A binder for this site had to cover a strip of hydrophobic side chains while accommodating the charged and polar groups along its edges. The strip lay on helices of a looped-hinge helix DNA-binding domain of the AbrB family, from Halanaerobiales.

The target sequence was: MRATGIVRKIDNLGRVVIPKEIRTKMKIDNGNTLEIFVDKDDTVVLKKYSPVKELGNLKSYIDTLEETTDCKVIISDTDKILETSSQLKDYSGHVLGSKVKDIIKSRKTRVINNAQDEDLCVDFRTKEENLGSLLVTPVVKQGDILGAVILSSTKKQLGNFEKKISKITAKVISKKLGL

The starting minibinder, 94 residues long, was: GSAEEERAEAIRVVEAAVRITMAAAGRPPPPGTRFRAEVDPSGILLIYATDSPDPDDPKAWKPVALAKLDPDGRLVLYLFKSPEEAEAAARRFR

In silico complex, binder last:
């Protein structure tokens, strides 16, 4: 635990402000979810909440989606790629690109055609390879955006079947999450 | 026509939903698992699965789920919790 030197008062409604410099450094945006812990010493701890990361068994979802759709698969939280098809493993753990983040924030399923590395990921670059089409489906629970299911294909267009399967998968994931 | 295409796609979607729900329950179907459905007069589907190399053996097919497609196009899916529950549901479906 590292001291910041910052002191704040709690108000009459129980609110305390997390200073902007801390929010910026930790990449906490408006609308992000924080998990609140109380430890043995009555210390309040706030952590970025990534329930999709805590779900486990993401490989099983990916393997099933690959078999069902014949697409490459990526599962993310709101910030980072969490798990991928083996062909895309180098992207795992890297920060999502702005186009994908914008789609996630919209709460709607959207397709990016002729996607490039920077569309998917901002902090990692591979060879200059076309990712083909990316079908991005946000994982939403009770209005909260928790992550995304992303299908990728260079071999075919991603149509209504892939959209339906991706939406079903996102719904199954959201139901599994214990909010 | 268009109605036949919509029904065929709905069946594919139901089968995919069963696969995904089984994976979510920690019971992903083995590779090569096949699915089929029986429909009752009310439109409820009984979903069977087999991973047998001989799908012509009727004993190889086991009931795994019930499904209903709402008039709104929403899918309601119930994955059986045990073989005993599945067999009881299959007997009532007939």
């Amino acid at each position: 635990m590292r001291a910041t030197g910052i002191v704040r008062k709690i108000d009459n409604l129980g609110r305390v402000v997390i200073p902007k410099e801390i929010r910026t450094k930790m990449k906490i945006d408006n609308g992000n979810t924080l998990e609140i812990f109380v430890d043995k010493d009555d210390t309040v701890v706030l952590k970025k909440y990534s329930p999709v990361k805590e779900l486990g068994n993401l490989k099983s979802y990916i393997d099933t989606l690959e078999e069902t759709t014949d697409c490459k698969v990526i599962i993310s939280d709101t910030d980072k790629i969490l798990e991928t098809s083996s062909q895309l493993k180098d992207y795992s753990g890297h920060v999502l690109g702005s186009k994908v983040k914008d789609i996630i924030k919209s709460r709607k399923t959207r397709v990016i055609n002729n996607a490039q590395d920077e569309d998917l990921c901002v902090d990692f670059r591979t060879k200059e390879e076309n990712l083909g089409s990316l079908l991005v489906t946000p994982v939403v629970k009770q209005g909260d955006i928790l992550g995304a299911v992303i299908l990728s294909s260079t071999k075919k267009q991603l149509g209504n079947f892939e959209k339906k399967i991706s939406k079903i998968t996102a719904k199954v994931i959201s139901k599994k999450l214990g909010l | 026509g268009s109605a036949e295409e919509e029904r065929a796609e709905a069946i594919r979607v139901v089968e995919a939903a069963v696969r995904i729900t089984m994976a979510a329950a920690g019971r992903p179907p083995p590779p090569g698992t096949r699915f089929r459905a029986e429909v009752d007069p009310s439109g409820i589907l009984l979903i069977y699965a087999t991973d047998s190399p001989d799908p012509d053996d009727p004993k190889a097919w086991k009931p795994v789920a019930l499904a209903k497609l709402d008039p709104d196009g929403r899918l309601v899916l119930y994955l059986f919790k045990s073989p005993e529950e599945a067999e009881a549901a299959a007997r009532r479906f007939r």

All structures and effects on binding described here were computed, and none was measured.

The binder presented its first helix to the target. Binder R12 and V13 rested on target F161, with V13 also reaching K164, while A16 met target I165, A17 met I168, I20 met T169 and V172, and A24 met Y61. Salt bridges joined binder E9 to target K164 and binder R19 to target E67. Binder A23 and A24 made backbone hydrogen bonds to target N57 and K176, respectively. Each mutant was built on the best design so far, called the parent, and compared with it.

Judged against the parent, the A16D/R19W mutant's predicted hold on the target was far looser. No reliable bound arrangement emerged, so any explanation had to rest on the parent's contacts. A16D put a carboxylate where a methyl group had touched target I165, and burying a charge is costly. R19W gave up the salt bridge to target E67 for a bulky ring. Either could have been responsible.

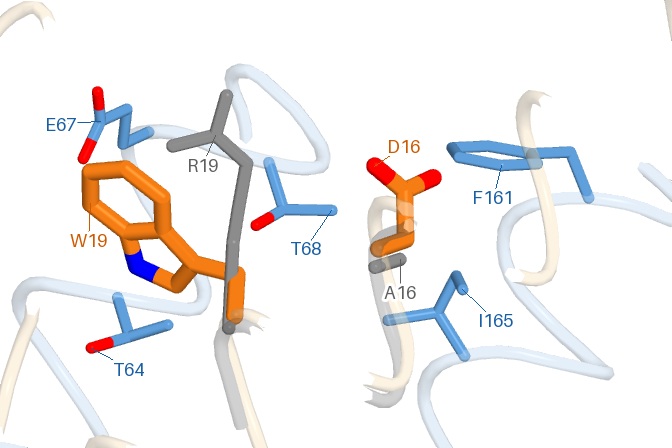
A16D/R19W is laid onto the parent's pose near target T64, E67, T68, F161 and I165, with old side chains gray, new ones orange and target residues blue. Only one of the repeated predictions is pictured each time, with dashes for its possible hydrogen bonds; the text goes by what most predictions agree on, which may be fewer bonds.

Per the model, binding after R12K/A23K moved sharply downward, and the mutant could not be placed with confidence. R12K kept the positive charge but changed the side chain lying on target F161. A23K introduced a long, charged side chain where the helix ran close to target N57. Their effects could not be separated.

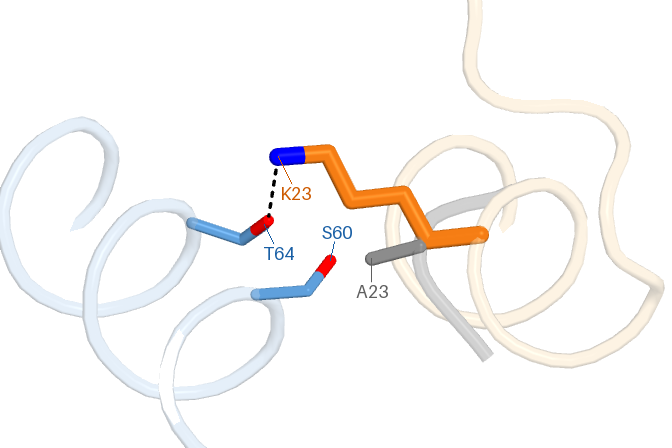
A23K is shown with target S60 and T64.

In terms of predicted binding, E9L/R34K/A60R left the binder on par with the parent. Position 9 traded its salt bridge with target K164 for packing on F161, which binder A16 now touched too. Binder positions 34 and 60, in a strand and a loop, had no lasting target contact before or after. The salt bridge seemed replaceable, perhaps because hydrophobic contact made up for it. These mutations were not kept.

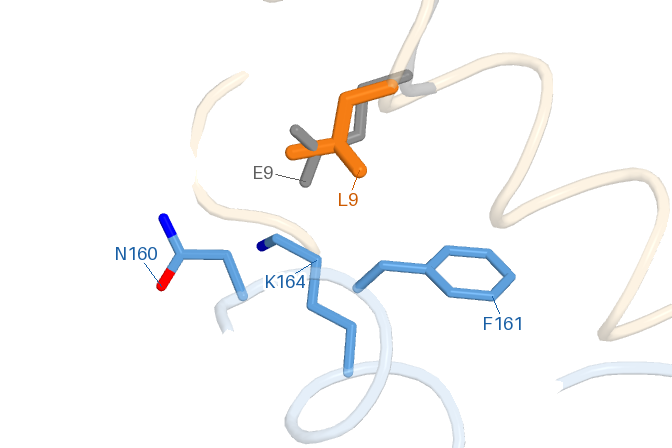
E9L is shown with target N160, F161 and K164.

With I20F engineered into the binder, the target was predicted to find it a much looser partner, and no dependable pose remained. The isoleucine had packed against target T169 and V172 in the middle of the site. Phenylalanine is also hydrophobic, but its ring is larger and rigid. This single mutation suggested that shape mattered here as well as greasiness.

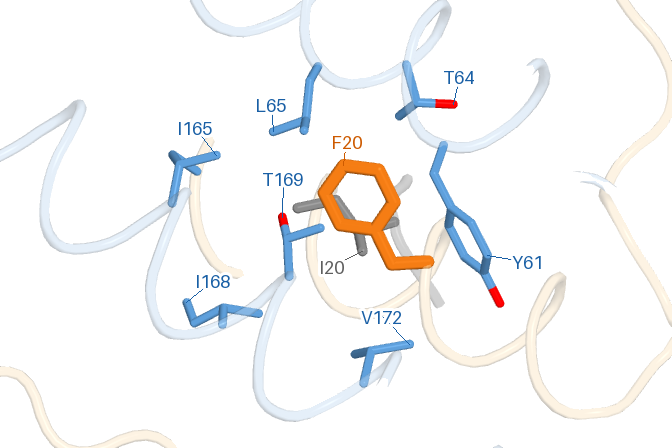
I20F is shown among target Y61, T64, L65, I165, I168, T169 and V172.

The modelled grip of E9I/A17K/I20V was far weaker than the parent's, and its position on the target was uncertain. A17K brought a charge to the contact with target I168, I20V shortened the side chain facing T169 and V172, and E9I removed the salt bridge to K164. Since that bridge had been lost before without evident harm, positions 17 and 20 were the likelier causes.

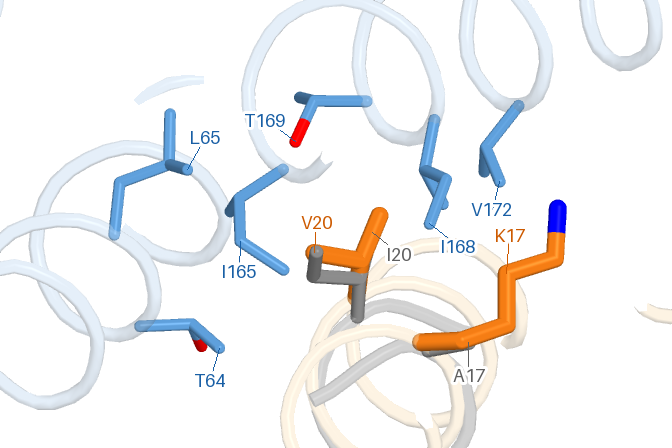
I20V and A17K are laid onto the parent's pose near target T64, L65, I165, I168, T169 and V172.

Computed binding fell steeply after V13F/A23S/G26Q, with no convincing complex. V13F enlarged a side chain already lying against target F161 and K164. A23S added a hydroxyl near target N57, and G26Q replaced a flexible loop glycine that had only grazed that residue. Crowding at position 13 was plausible, but was not tested alone.

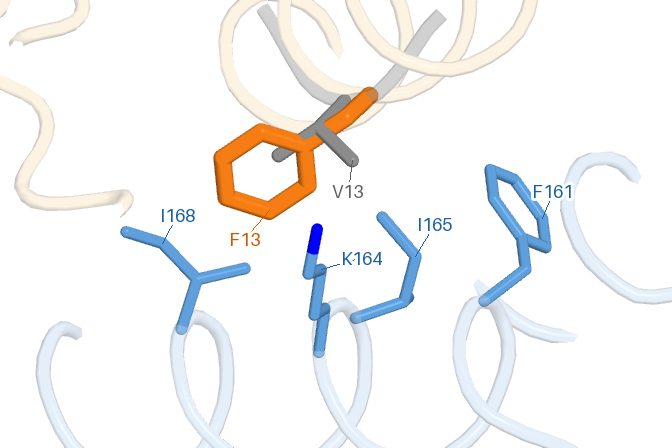
V13F is shown with target F161, K164, I165 and I168.

V13Y/P28Y presumably made the binder inferior to the parent, by a plain margin in the prediction. Its pose was also unreliable. Another aromatic ring had replaced the valine on target F161 and K164, while the loop proline that brushed target S60 had become a tyrosine. Both aromatic mutants at position 13 thus hinted at limited room, although each carried other changes.

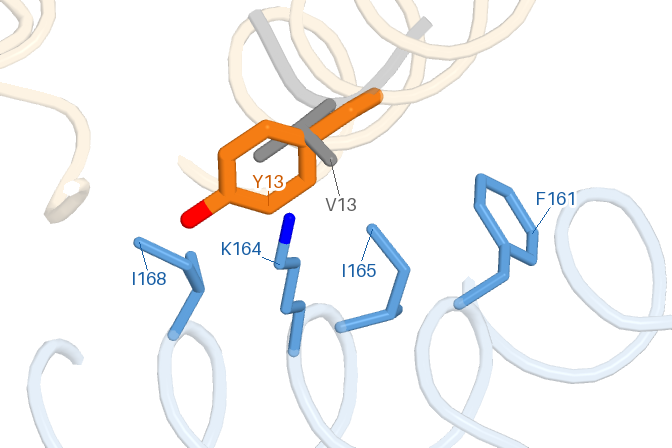
V13Y is shown with target F161, K164, I165 and I168.

Given A24Q, the target was expected to find the binder a far looser partner, and the model settled on no clear pose. The alanine had packed on target Y61 and made a backbone hydrogen bond to K176. Both contacts implied a close approach, which probably left little space for a longer, polar side chain.

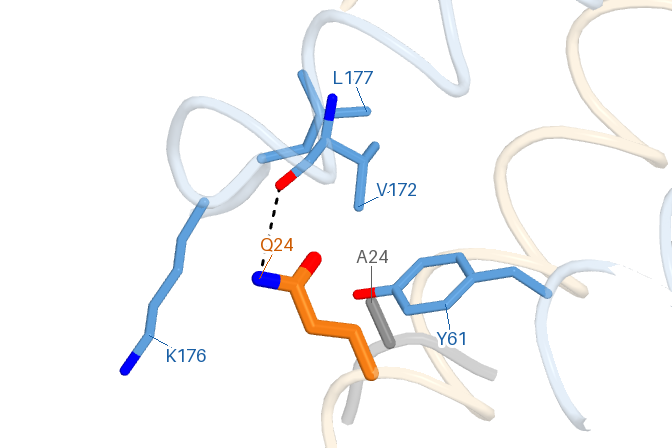
A24Q is shown with target Y61, V172, K176 and L177.

Against the parent, the A23V mutant's predicted hold was far firmer. The alanine's only steady contact had been a backbone hydrogen bond to target N57, whereas valine packed on target S60, Y61 and T64. Its two methyl groups apparently filled space that alanine had left open, without the charge or hydroxyl that lysine and serine had brought in earlier mutants. A23V became the parent.

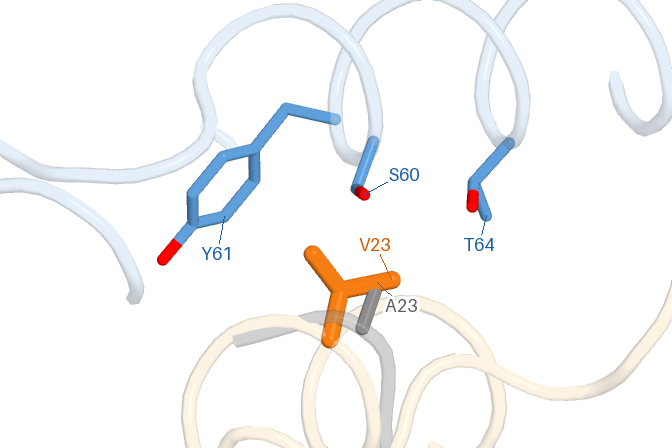
A23V is shown with target S60, Y61 and T64.

Per the model, binding after K59R moved neither up nor down. This binder loop position had no persistent target contact as lysine or as arginine, so exchanging one positive side chain for another had little to act on. The parent was retained.

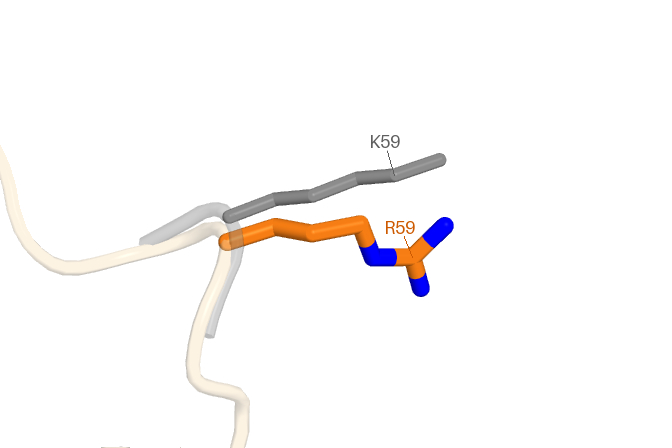
K59R is shown, with no target residue close enough to be drawn.

In predicted binding, I11A/V23A/R74N made the binder far inferior to the parent. Restored to alanine, position 23 only grazed target S60 and T64 and no longer packed on Y61. Binder R19 lost its packing on target T64, and binder G32 its backbone hydrogen bond to E67. Position 11 stayed out of contact, and N74 merely brushed target K171. Losing the valine was the likeliest cause, given its earlier effect alone, though the other mutations may have contributed.

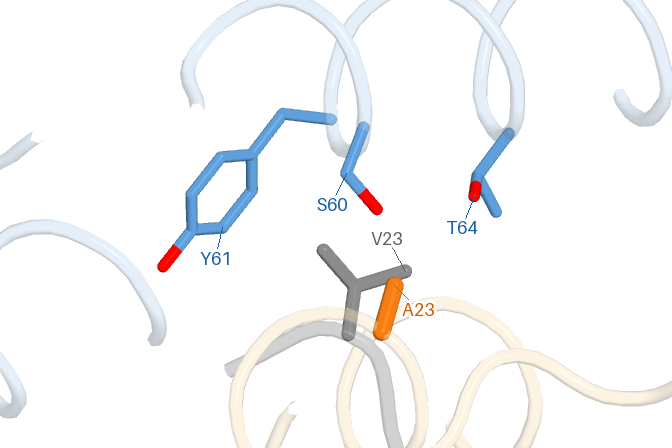
V23A is shown with target S60, Y61 and T64.

With R12I/A16S/A24Q built in, the binder was predicted to be a much looser partner, and it found no trustworthy placement. R12I shortened the side chain on target F161, and A16S put a hydroxyl against target I165. A24Q, beside target Y61 and K176, had already been very unfavorable alone and might have explained the whole result, so little could be learned about the other two.

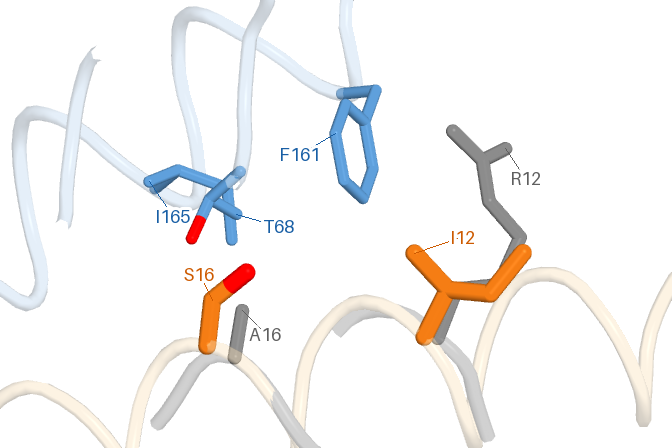
R12I and A16S are laid onto the parent's pose near target T68, F161 and I165.

The R19M mutant's modelled hold was neither firmer nor looser than the parent's. Arginine had packed on target T64 and paired with E67, whereas methionine packed on T68, as binder A16 now did too. Binder V23 lost contact with target T64, and binder G32 lost its hydrogen bond to E67. The new packing seemingly offset these losses, so this salt bridge also looked replaceable. R19M was not carried forward.

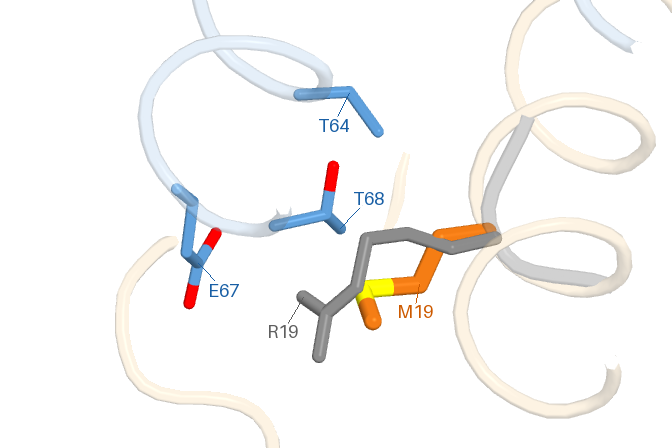
R19M is shown with target T64, E67 and T68.

Computed binding after G1S/L75R moved plainly upward. Position 1 made no steady target contact in either form. Binder loop residue L75 had lightly touched target I168, but the arginine had no stable contact, and binder A24 lost its packing on target Y61. The contacts did not explain the gain, and neither mutation could be credited alone. Both entered the parent.

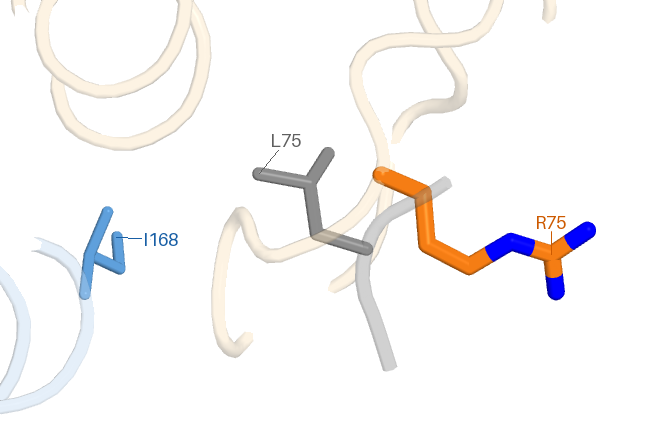
L75R is shown with target I168.

By prediction, R19A/V23Q/G73Y left the binder far inferior to the parent. A19 only skimmed target T64 and T68 and, unlike methionine, offered little in place of the E67 salt bridge. Q23 still packed on target S60 and Y61, but lacked the T64 contact and the backbone hydrogen bond to N57 that valine made in this parent. Binder Y73 gained packing on target I168, and binder E9 a hydrogen bond to the backbone of target F161. These additions apparently could not make up for the losses along the helix.

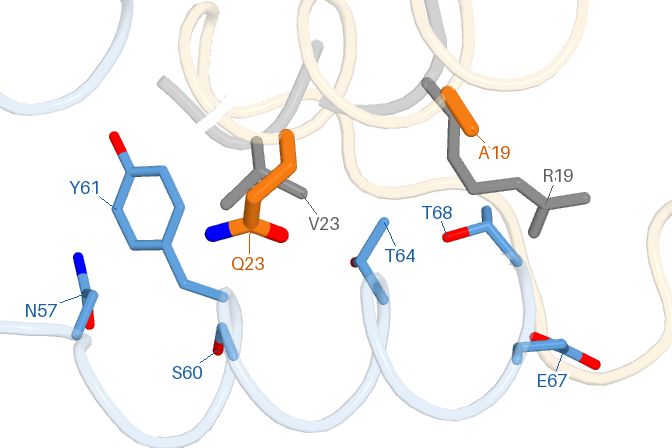
V23Q and R19A are shown with target N57, S60, Y61, T64, E67 and T68.

With P29A/F35W/A86G introduced, the target was predicted to find the binder a tighter partner. None of these positions, in a loop, the first strand and the second helix, touched the target steadily before or after. Binder R75, however, now packed on target I168. A subtle adjustment of the binder's fold might have brought it there, but no single mutation could be assigned the effect. All three were kept.

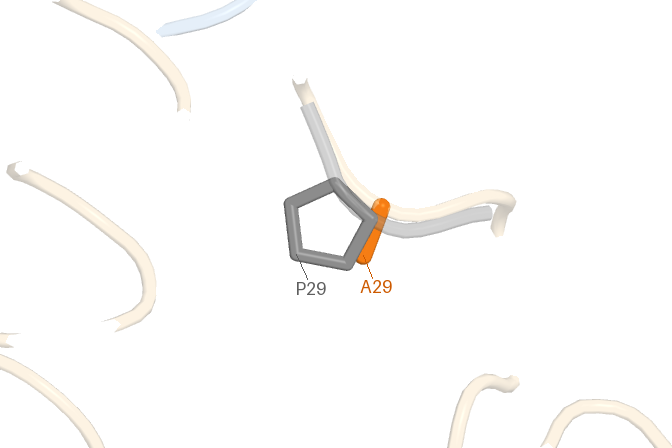
P29A is shown, with no target residue close enough to be drawn.

That mutant was the best design overall, differing from the start by G1S/A23V/P29A/F35W/L75R/A86G. Its predicted binding was far better than the starting binder's, and its interface was modelled with confidence.

The final sequence was: SSAEEERAEAIRVVEAAVRITMVAAGRPAPPGTRWRAEVDPSGILLIYATDSPDPDDPKAWKPVALAKLDPDGRRVLYLFKSPEEGEAAARRFR

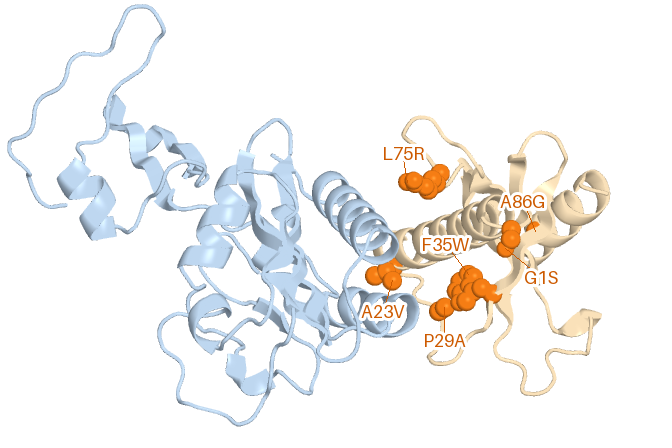
The final complex is shown with the target pale blue, the binder pale orange and the side chains that differ from the start as orange spheres.

For this target, the predictions favored a closely fitting helix with compact, nonpolar side chains on its contact face. Binder V13 covered target F161, K164 and I165, A16 met T68 and I165, A17 met I168, and I20 lay against Y61, T169 and V172. Valine at position 23, on target S60, Y61 and T64, gave the clearest predicted gain, and alanine suited position 24, where the backbone hydrogen-bonded to target K176.

Around this core, binder E9 and R12 rested on target F161, while loop residues P28, G32 and R75 met target S60, E67 and I168, respectively. The edges seemed more tolerant: leucine could serve at position 9, and either arginine or methionine at 19. The predictions argued most directly against phenylalanine at 20, glutamine at 24 and alanine at 23. With less certainty, because these came in combinations, they also disfavored aromatic rings at 13, charged or polar side chains at 16, 17 and 23, valine at 20, and alanine or tryptophan at 19.